# A minibinder against a Kribbella DNA topoisomerase

A lone tryptophan lies among the leucines and charged side chains of a largely helical site on the target, an ATP-hydrolyzing DNA topoisomerase from Kribbella, of which this sequence may be one domain.

Target sequence: MDLVDPAADLRERITLRLRLLRAFAELPQKMPALLEIYRTASAGDDEISIHQVAELFGGDMVVAQAINNQPLGWVHPYRLQAIREEIESLEAQLDALEGERS

Starting binder, 64 residues: SEYFKLKLARIQVLMAMADLKTLRKIKKAYEKLKAAVEGKSDMSEAEIAEELQKVLNKYSYLKL

The two are predicted to dock like this:
């Protein structure tokens, strides 16, 4: 039985999702800068703007790709509350997977 | 190329949106394509472009 593979895959899933959700929770604070990037973008070349979005989020190109592909409705307060609740749930799952502390 | 690296980043977004079973499938494809983009595979540029788009299309239904 290879217990490391199942736990490692689950840990990776949780880590990747937390990476995106934490960035989405920051959207209200970063929205003015984000919208300025889009408003000043050159027509026909979204690669430049995606690098600028990544810069806004600590250089994270994966986050930048996610941001570029999300509808703006995800920044409504009720969606942000759901995001914060999921972050807490995933953090608890990650802590449980690291089990040696509890 | 930069174009391929951007497509790889998009696949990582799909992995983050996937449940565990789907993530394992995407991860297997991702690691193969990452190696190919890094020049560690016999895949041609045309083959890399085709496989990247095939993965992106297959999992385009995933949402956060």
């Amino acid at each position: 039985m290879d217990l490391v593979d199942p736990a490692a895959d689950l840990r990776e899933r949780i880590t990747l999702r937390l990476r995106l959700l934490r960035a989405f929770a920051e959207l209200p604070q970063k929205m003015p800068a984000l919208l300025e990037i889009y408003r000043t973008a050159s027509a026909g070349d979204d690669e430049i703007s995606i690098h600028q979005v990544a810069e806004l989020f600590g250089g994270d190109m994966v986050v930048a790709q996610a941001i570029n592909n999300q509808p703006l409705g995800w920044v409504h307060p009720y969606r942000l509350q759901a995001i914060r609740e999921e972050i807490e749930s995933l953090e608890a799952q990650l802590d449980a997977l690291e089990g040696e502390r509890s | 190329s930069e174009y391929f690296k951007l497509k790889l980043a998009r696949i990582q977004v799909l992995m983050a949106m996937a449940d565990l079973k789907t993530l394992r499938k995407i991860k297997k494809a991702y690691e193969k394509l990452k190696a190919a983009v890094e020049g560690k595979s016999d895949m041609s540029e045309a083959e890399i472009a085709e496989e990247l788009q095939k993965v992106l299309n297959k999992y385009s239904y995933l949402k956060l």

All structures and outcomes below came from computer prediction, and none was verified by experiment.

At the start, the binder's first helix lay against the target's Leu16, Leu20, Val62 and Gln65, its second helix faced the target's Asp9, Glu12 and Arg13, and its last residue reached the target's Phe24. Every mutation was made in the binder, and each variant was built on and compared with the baseline, the best design up to that point.

## 1. N57D

The N57D variant was predicted to bind no differently from the baseline and was not kept. Neither asparagine nor aspartate at this third-helix position made lasting contact with the target, which probably explains why the added charge mattered little.

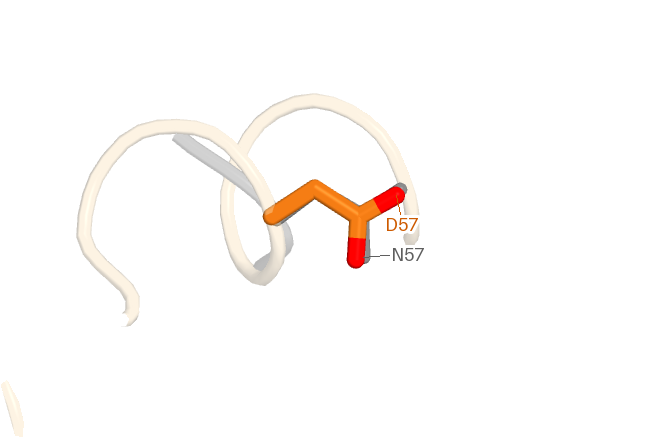
N57D, with no target residue near enough to draw; close-ups show old side chains in gray, new ones in orange and target residues in blue. These views use one predicted model apiece and draw its polar contacts as dashes; a bond that most other predictions lack is treated as absent in the text.

## 2. L64Q

When L64Q was evaluated, the result was a looser predicted binder. The terminal leucine had rested against the target's Phe24, whereas with glutamine no reliable binding arrangement emerged. A polar amide was presumably a poor partner for that aromatic surface.

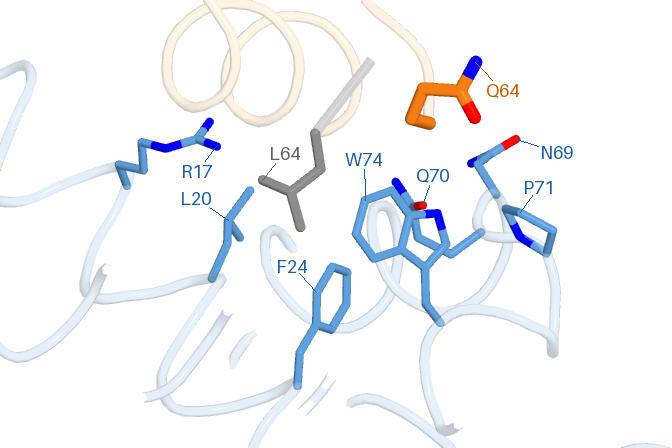
L64Q, overlaid on the earlier pose, near the target's Leu20, Phe24 and Trp74.

## 3. L64F

Variant L64F brought a predicted gain in affinity and became the baseline. Where leucine had met only the target's Phe24, phenylalanine also reached Arg17, Leu20, Leu21 and the tryptophan, Trp74. The broad, nonpolar ring appeared to fill this hydrophobic patch more completely.

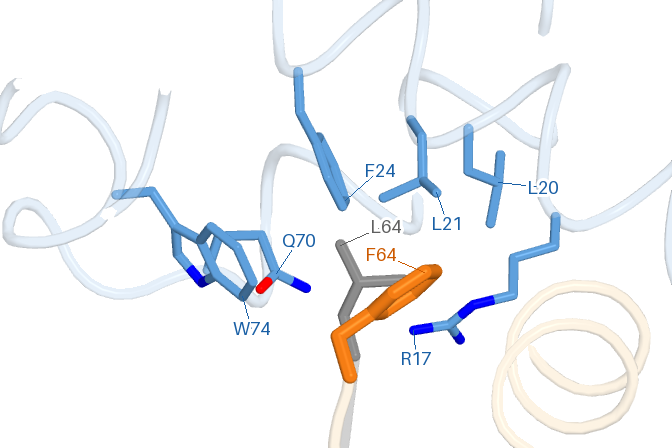
L64F with the target's Arg17, Leu20, Leu21, Phe24 and Trp74.

## 4. M17L

The M17L variant was modelled as a weaker binder. Methionine in the first helix had grazed the target's Arg17 and Gln70, and leucine grazed only Arg17. Such faint contacts did not clearly account for the loss.

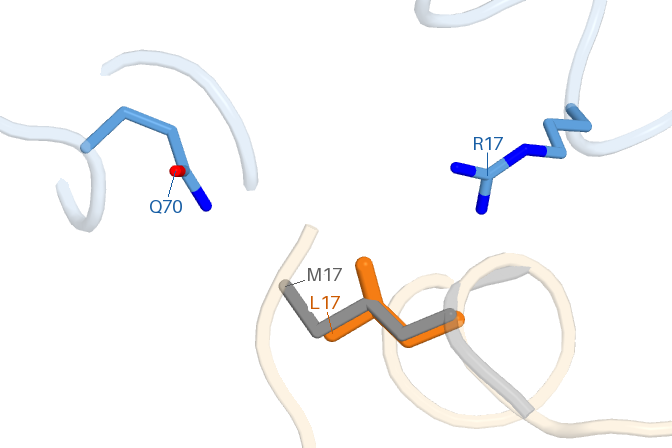
M17L beside the target's Arg17 and Gln70.

## 5. A9V and F64I

With A9V and F64I together, predicted binding was looser. Valine in the first helix extended alanine's contact with the target's Val62 to Met61 and Gln65, but isoleucine gave up the target's Arg17 and Leu21. The binder's Leu6 also lost its hold on the target's Ile50 and Gln65, and its Val13 left the target's Leu20. Either mutation could have been responsible.

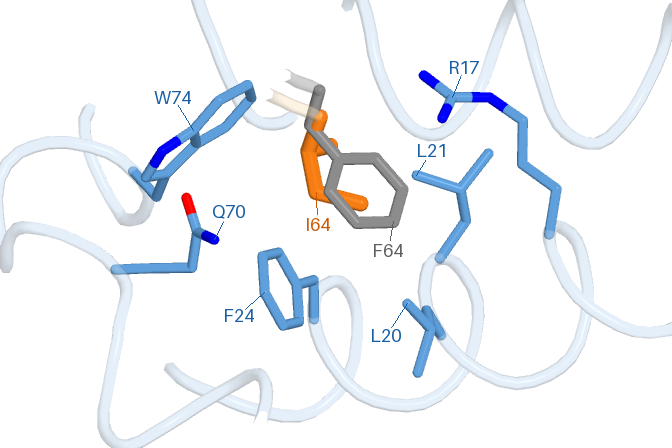
F64I among the target's Leu20, Leu21, Phe24 and Trp74.

## 6. L6N and A16G

Variant L6N with A16G showed a computed gain in affinity, and both first-helix mutations were carried forward. Leu6 had leaned on the target's Glu47 and Ile50, with a backbone hydrogen bond to Gln65; asparagine only brushed them. Glycine lost alanine's packing against the target's Leu16 and Leu20 but kept the backbone hydrogen bond to Arg17. Because packing diminished, the contacts did not explain the gain, and neither mutation could be credited alone.

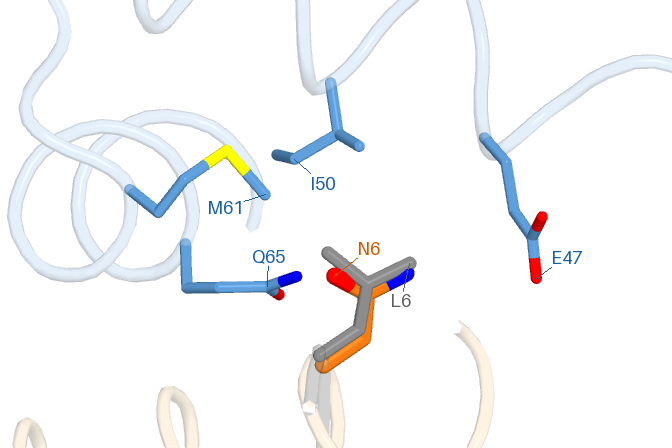
L6N near the target's Glu47, Ile50, Met61 and Gln65.

## 7. K63L

The K63L variant was predicted to be a far weaker binder and gave no dependable pose. Lys63, in the binder's terminal loop, had made no persistent contact with the target, so the contacts left this result unexplained.

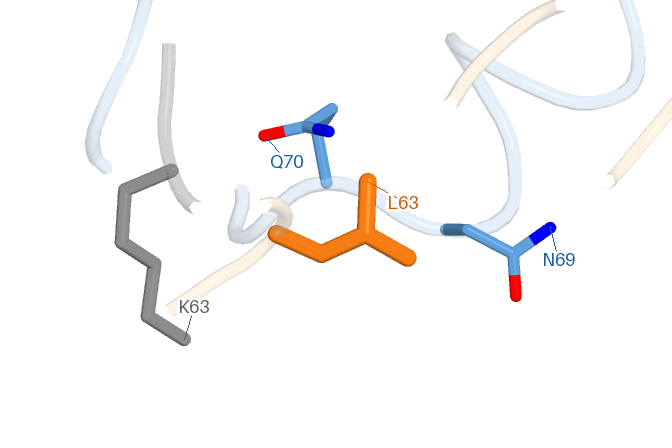
K63L near the target's Asn69 and Gln70.

## 8. G16D

Evaluation of G16D yielded a much looser predicted binder. Glycine had hydrogen-bonded through its backbone to the target's Arg17, but with aspartate the complex could not be modelled with confidence. A charged side chain probably fitted badly so close to the target's Leu16 and Leu20.

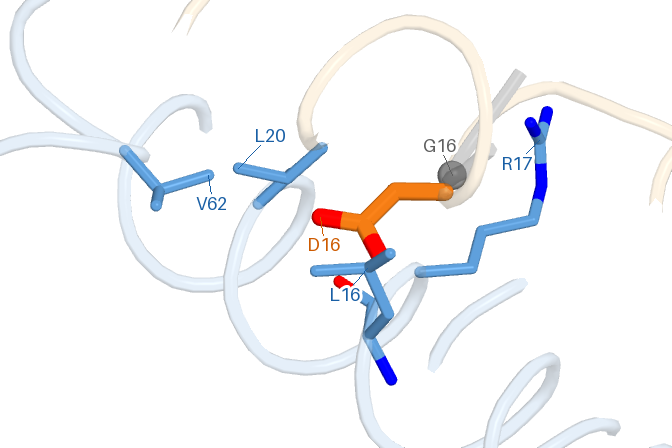
G16D, overlaid on the earlier pose, with the target's Leu16, Arg17, Leu20 and Val62.

## 9. E2P

Variant E2P left predicted affinity about unchanged and was not adopted. Glutamate had contacted the target's Glu47 and hydrogen-bonded to His51, while proline merely skimmed Glu47. This bond at the tip of the first helix seemed dispensable.

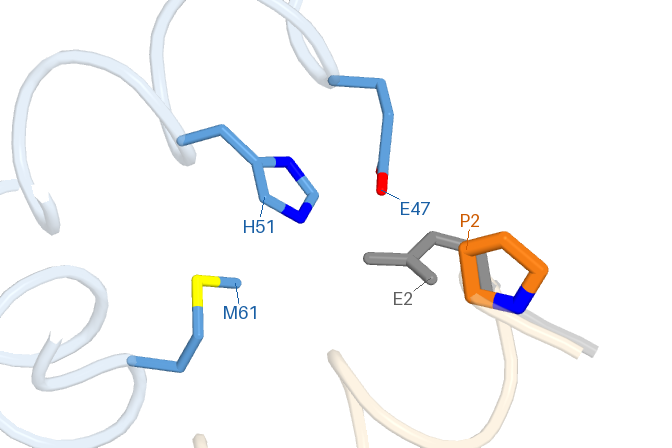
E2P near the target's Glu47, His51 and Met61.

## 10. A9I and F64Y

The variant carrying A9I and F64Y was computed to bind far more weakly, with no trustworthy pose. Ala9 had sat against the target's Val62 and Gln65, and Phe64 against its Leu20, Leu21, Phe24, Gln70 and Trp74. Isoleucine may have crowded the first spot, or tyrosine's hydroxyl may have suited the second poorly; the effects could not be separated.

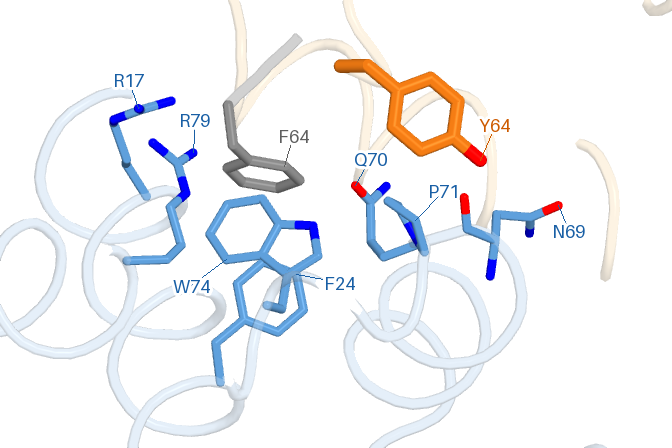
F64Y, overlaid on the earlier pose, with the target's Phe24, Gln70 and Trp74.

## 11. Y3F and F64L

With Y3F and F64L, the binder was expected to hold about as tightly as the baseline, which stayed in place. Either ring at position 3 scarcely reached the target's Glu47. Leu64 lost the target's Gln70 but retained Leu20, Leu21, Phe24 and Trp74, and its backbone hydrogen-bonded to Arg17. Here leucine covered much more of the patch than it had originally, suggesting that phenylalanine's advantage depended on the rest of the binder.

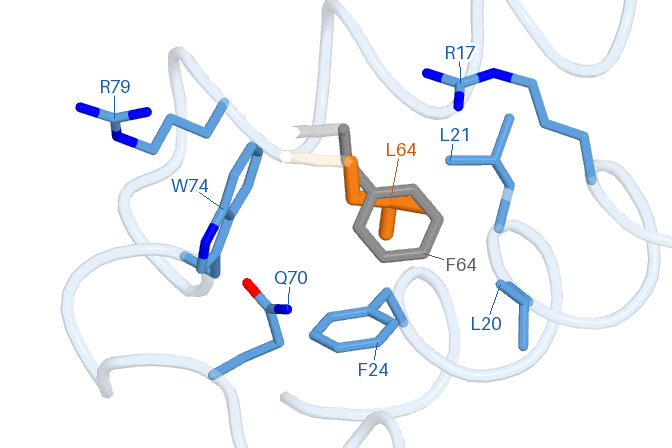
F64L with the target's Arg17, Leu20, Leu21, Phe24 and Trp74.

## 12. V13G

Variant V13G suffered a large loss in predicted affinity. Valine, in the first helix, had nestled against the target's Val62, Gln65 and Ala66; glycine made only glancing contact with the target's Leu20 and Val62. Removing the side chain probably left a cavity and may have loosened the helix, and small gains in contact elsewhere did not compensate.

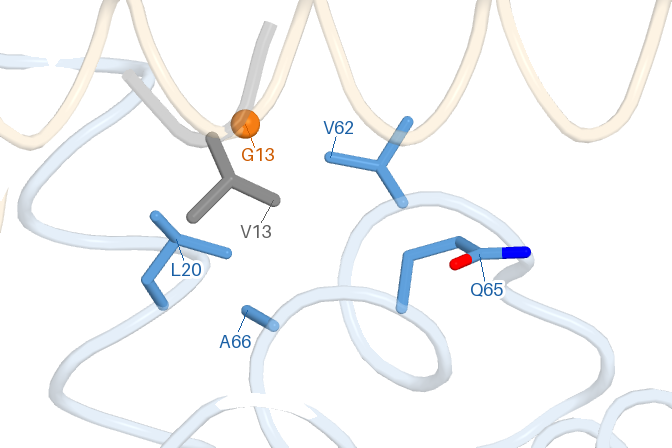
V13G facing the target's Leu20, Val62, Gln65 and Ala66.

## 13. A9T

The A9T variant was a weaker binder in the prediction. Threonine met the target's Val62 and Gln65 just as alanine had, so the contacts offered no explanation. Like the valine and isoleucine tried here, however, it branches at the beta carbon, a shape that helices tend to disfavor.

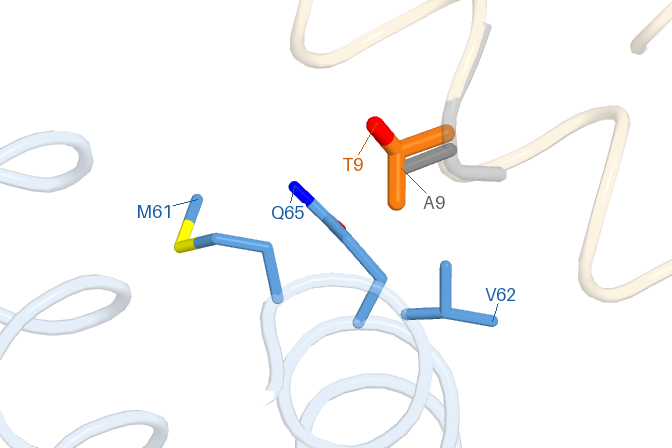
A9T against the target's Met61, Val62 and Gln65.

## 14. E2D and G16N

When E2D and G16N were evaluated together, predicted binding was far looser and the pose uncertain. Glu2 had hydrogen-bonded to the target's His51, and the Gly16 backbone to its Arg17. Since position 2 had tolerated proline and position 16 had rejected aspartate, asparagine was the likelier cause, although it was not tested alone.

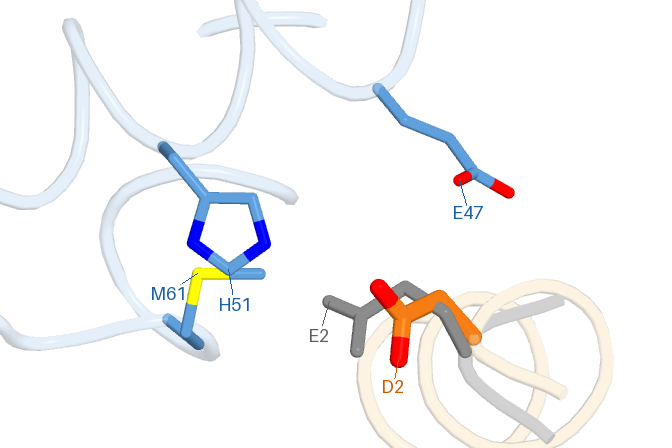
E2D, overlaid on the earlier pose, near the target's Glu47, His51 and Met61.

## 15. K27I

Variant K27I produced a steep fall in computed affinity, and no convincing pose remained. Lysine in the second helix had formed salt bridges with the target's Asp9 and Glu12. Isoleucine, short and uncharged, could not pair with these carboxylates, which was the probable reason.

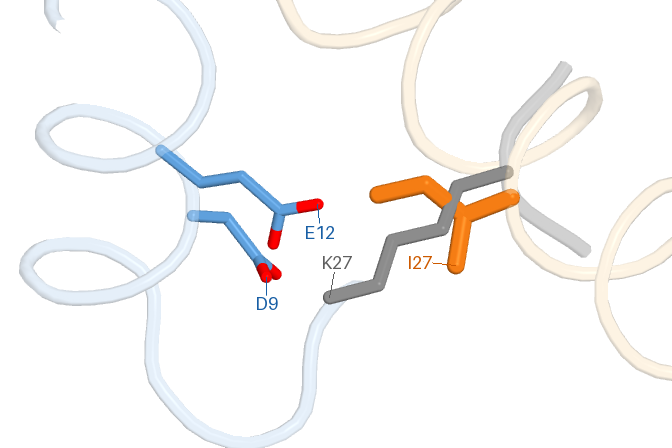
K27I opposite the target's Asp9 and Glu12.

## 16. N6L and V13R

The variant combining N6L and V13R was predicted to be much weaker and could not be placed reliably. Asn6 had been only lightly engaged, whereas Val13 had fitted against the target's Val62, Gln65 and Ala66. Earlier baselines had accommodated Leu6, so suspicion fell mainly on the long, charged arginine in valine's compact niche.

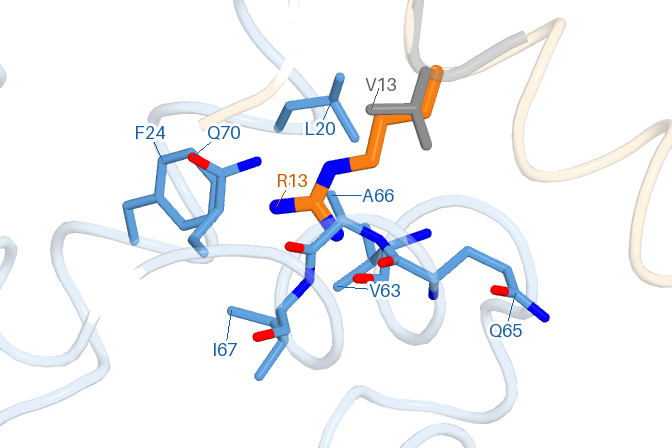
V13R, overlaid on the earlier pose, among the target's Leu20, Phe24, Gln65 and Ala66.

## 17. R24F and K27R

With R24F and K27R in the second helix, modelled binding was far looser. Arg24 had formed a salt bridge with the target's Asp9, and phenylalanine found no steady partner. Arg27 preserved lysine's salt bridges to the target's Asp9 and Glu12, though not its packing on Glu12. The missing charge at position 24 was the more plausible cause, but neither mutation was isolated.

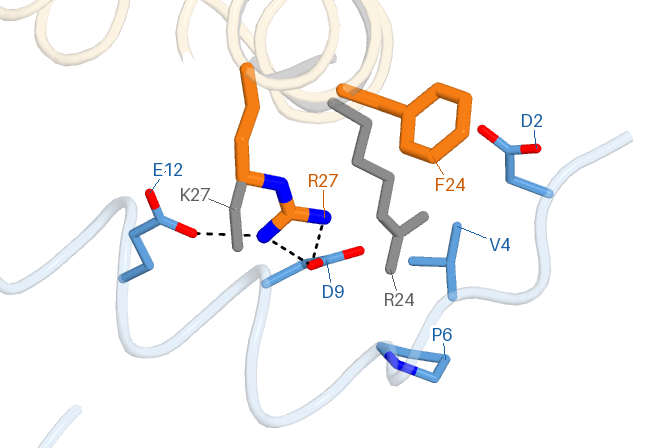
R24F and K27R near the target's Asp9 and Glu12.

## 18. A9Y and L23F

Variant A9Y with L23F gave a large predicted gain in affinity and became the baseline. Tyrosine kept alanine's contacts with the target's Val62 and Gln65 and added Met61. In the second helix, phenylalanine spread across the target's Asp9, Glu12 and Arg13, where leucine had met only Arg13. Both rings plausibly buried more surface without branching at the beta carbon, but their separate shares were unknown.

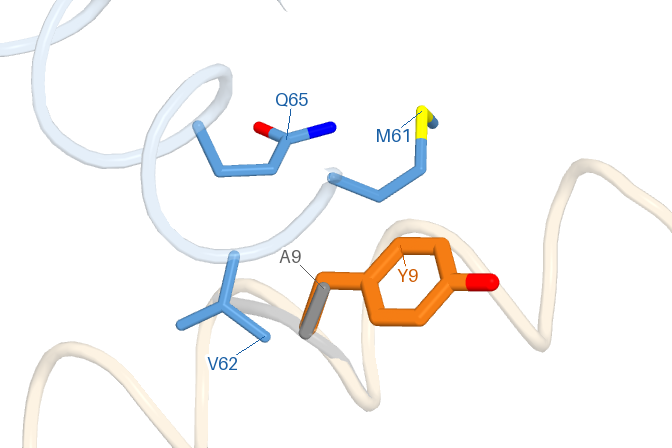
A9Y against the target's Met61, Val62 and Gln65.

## 19. Q12W

The Q12W variant was expected to bind more weakly than the baseline. Glutamine and tryptophan at this first-helix position both lay against the target's Val62. The larger ring gained no new partner, and the contacts did not reveal why it fared worse.

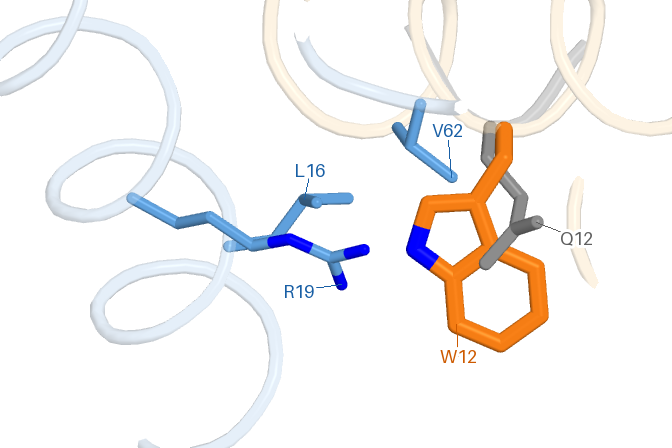
Q12W near the target's Leu16, Arg19 and Val62.

## The final design and what the target asked of it

The best design was variant 18, which carried L6N, A9Y, A16G, L23F and L64F. It had a confidently modelled interface and was predicted to bind far better than the starting design.

Final sequence: SEYFKNKLYRIQVLMGMADLKTFRKIKKAYEKLKAAVEGKSDMSEAEIAEELQKVLNKYSYLKF

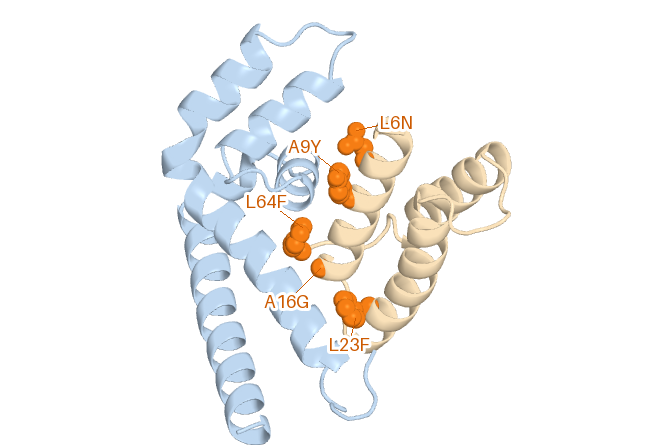
The final complex, with the target in pale blue, the binder in pale orange and side chains that differ from the start as orange spheres.

Along the binder's first helix, the predictions favored a compact hydrophobic valine at position 13, against the target's Val62, Gln65 and Ala66, and a minimal residue at position 16, whose backbone bonded to the target's Arg17. On the second helix they favored positive charges at positions 24 and 27, facing the target's Asp9 and Glu12. Aromatic rings at positions 9 and 23 were favored as a pair, covering the target's Met61, Val62 and Gln65 and its Asp9, Glu12 and Arg13 respectively. Position 64 called for a nonpolar side chain against the target's Leu20, Phe24 and Trp74, with phenylalanine preferred at first and leucine comparable in a later double variant.

The predictions argued against removing the side chain at 13, placing aspartate at 16 or glutamine at 64, and losing the positive charge at 27. With less certainty, because some of the evidence came from paired mutations, they also disfavored beta-branched residues at 9, arginine at 13, asparagine at 16, an uncharged residue at 24 and tyrosine at 64. Gln12, Met17 and Lys63 were better left alone, for reasons the contacts did not show, while positions 2, 3 and 57 appeared to allow some freedom.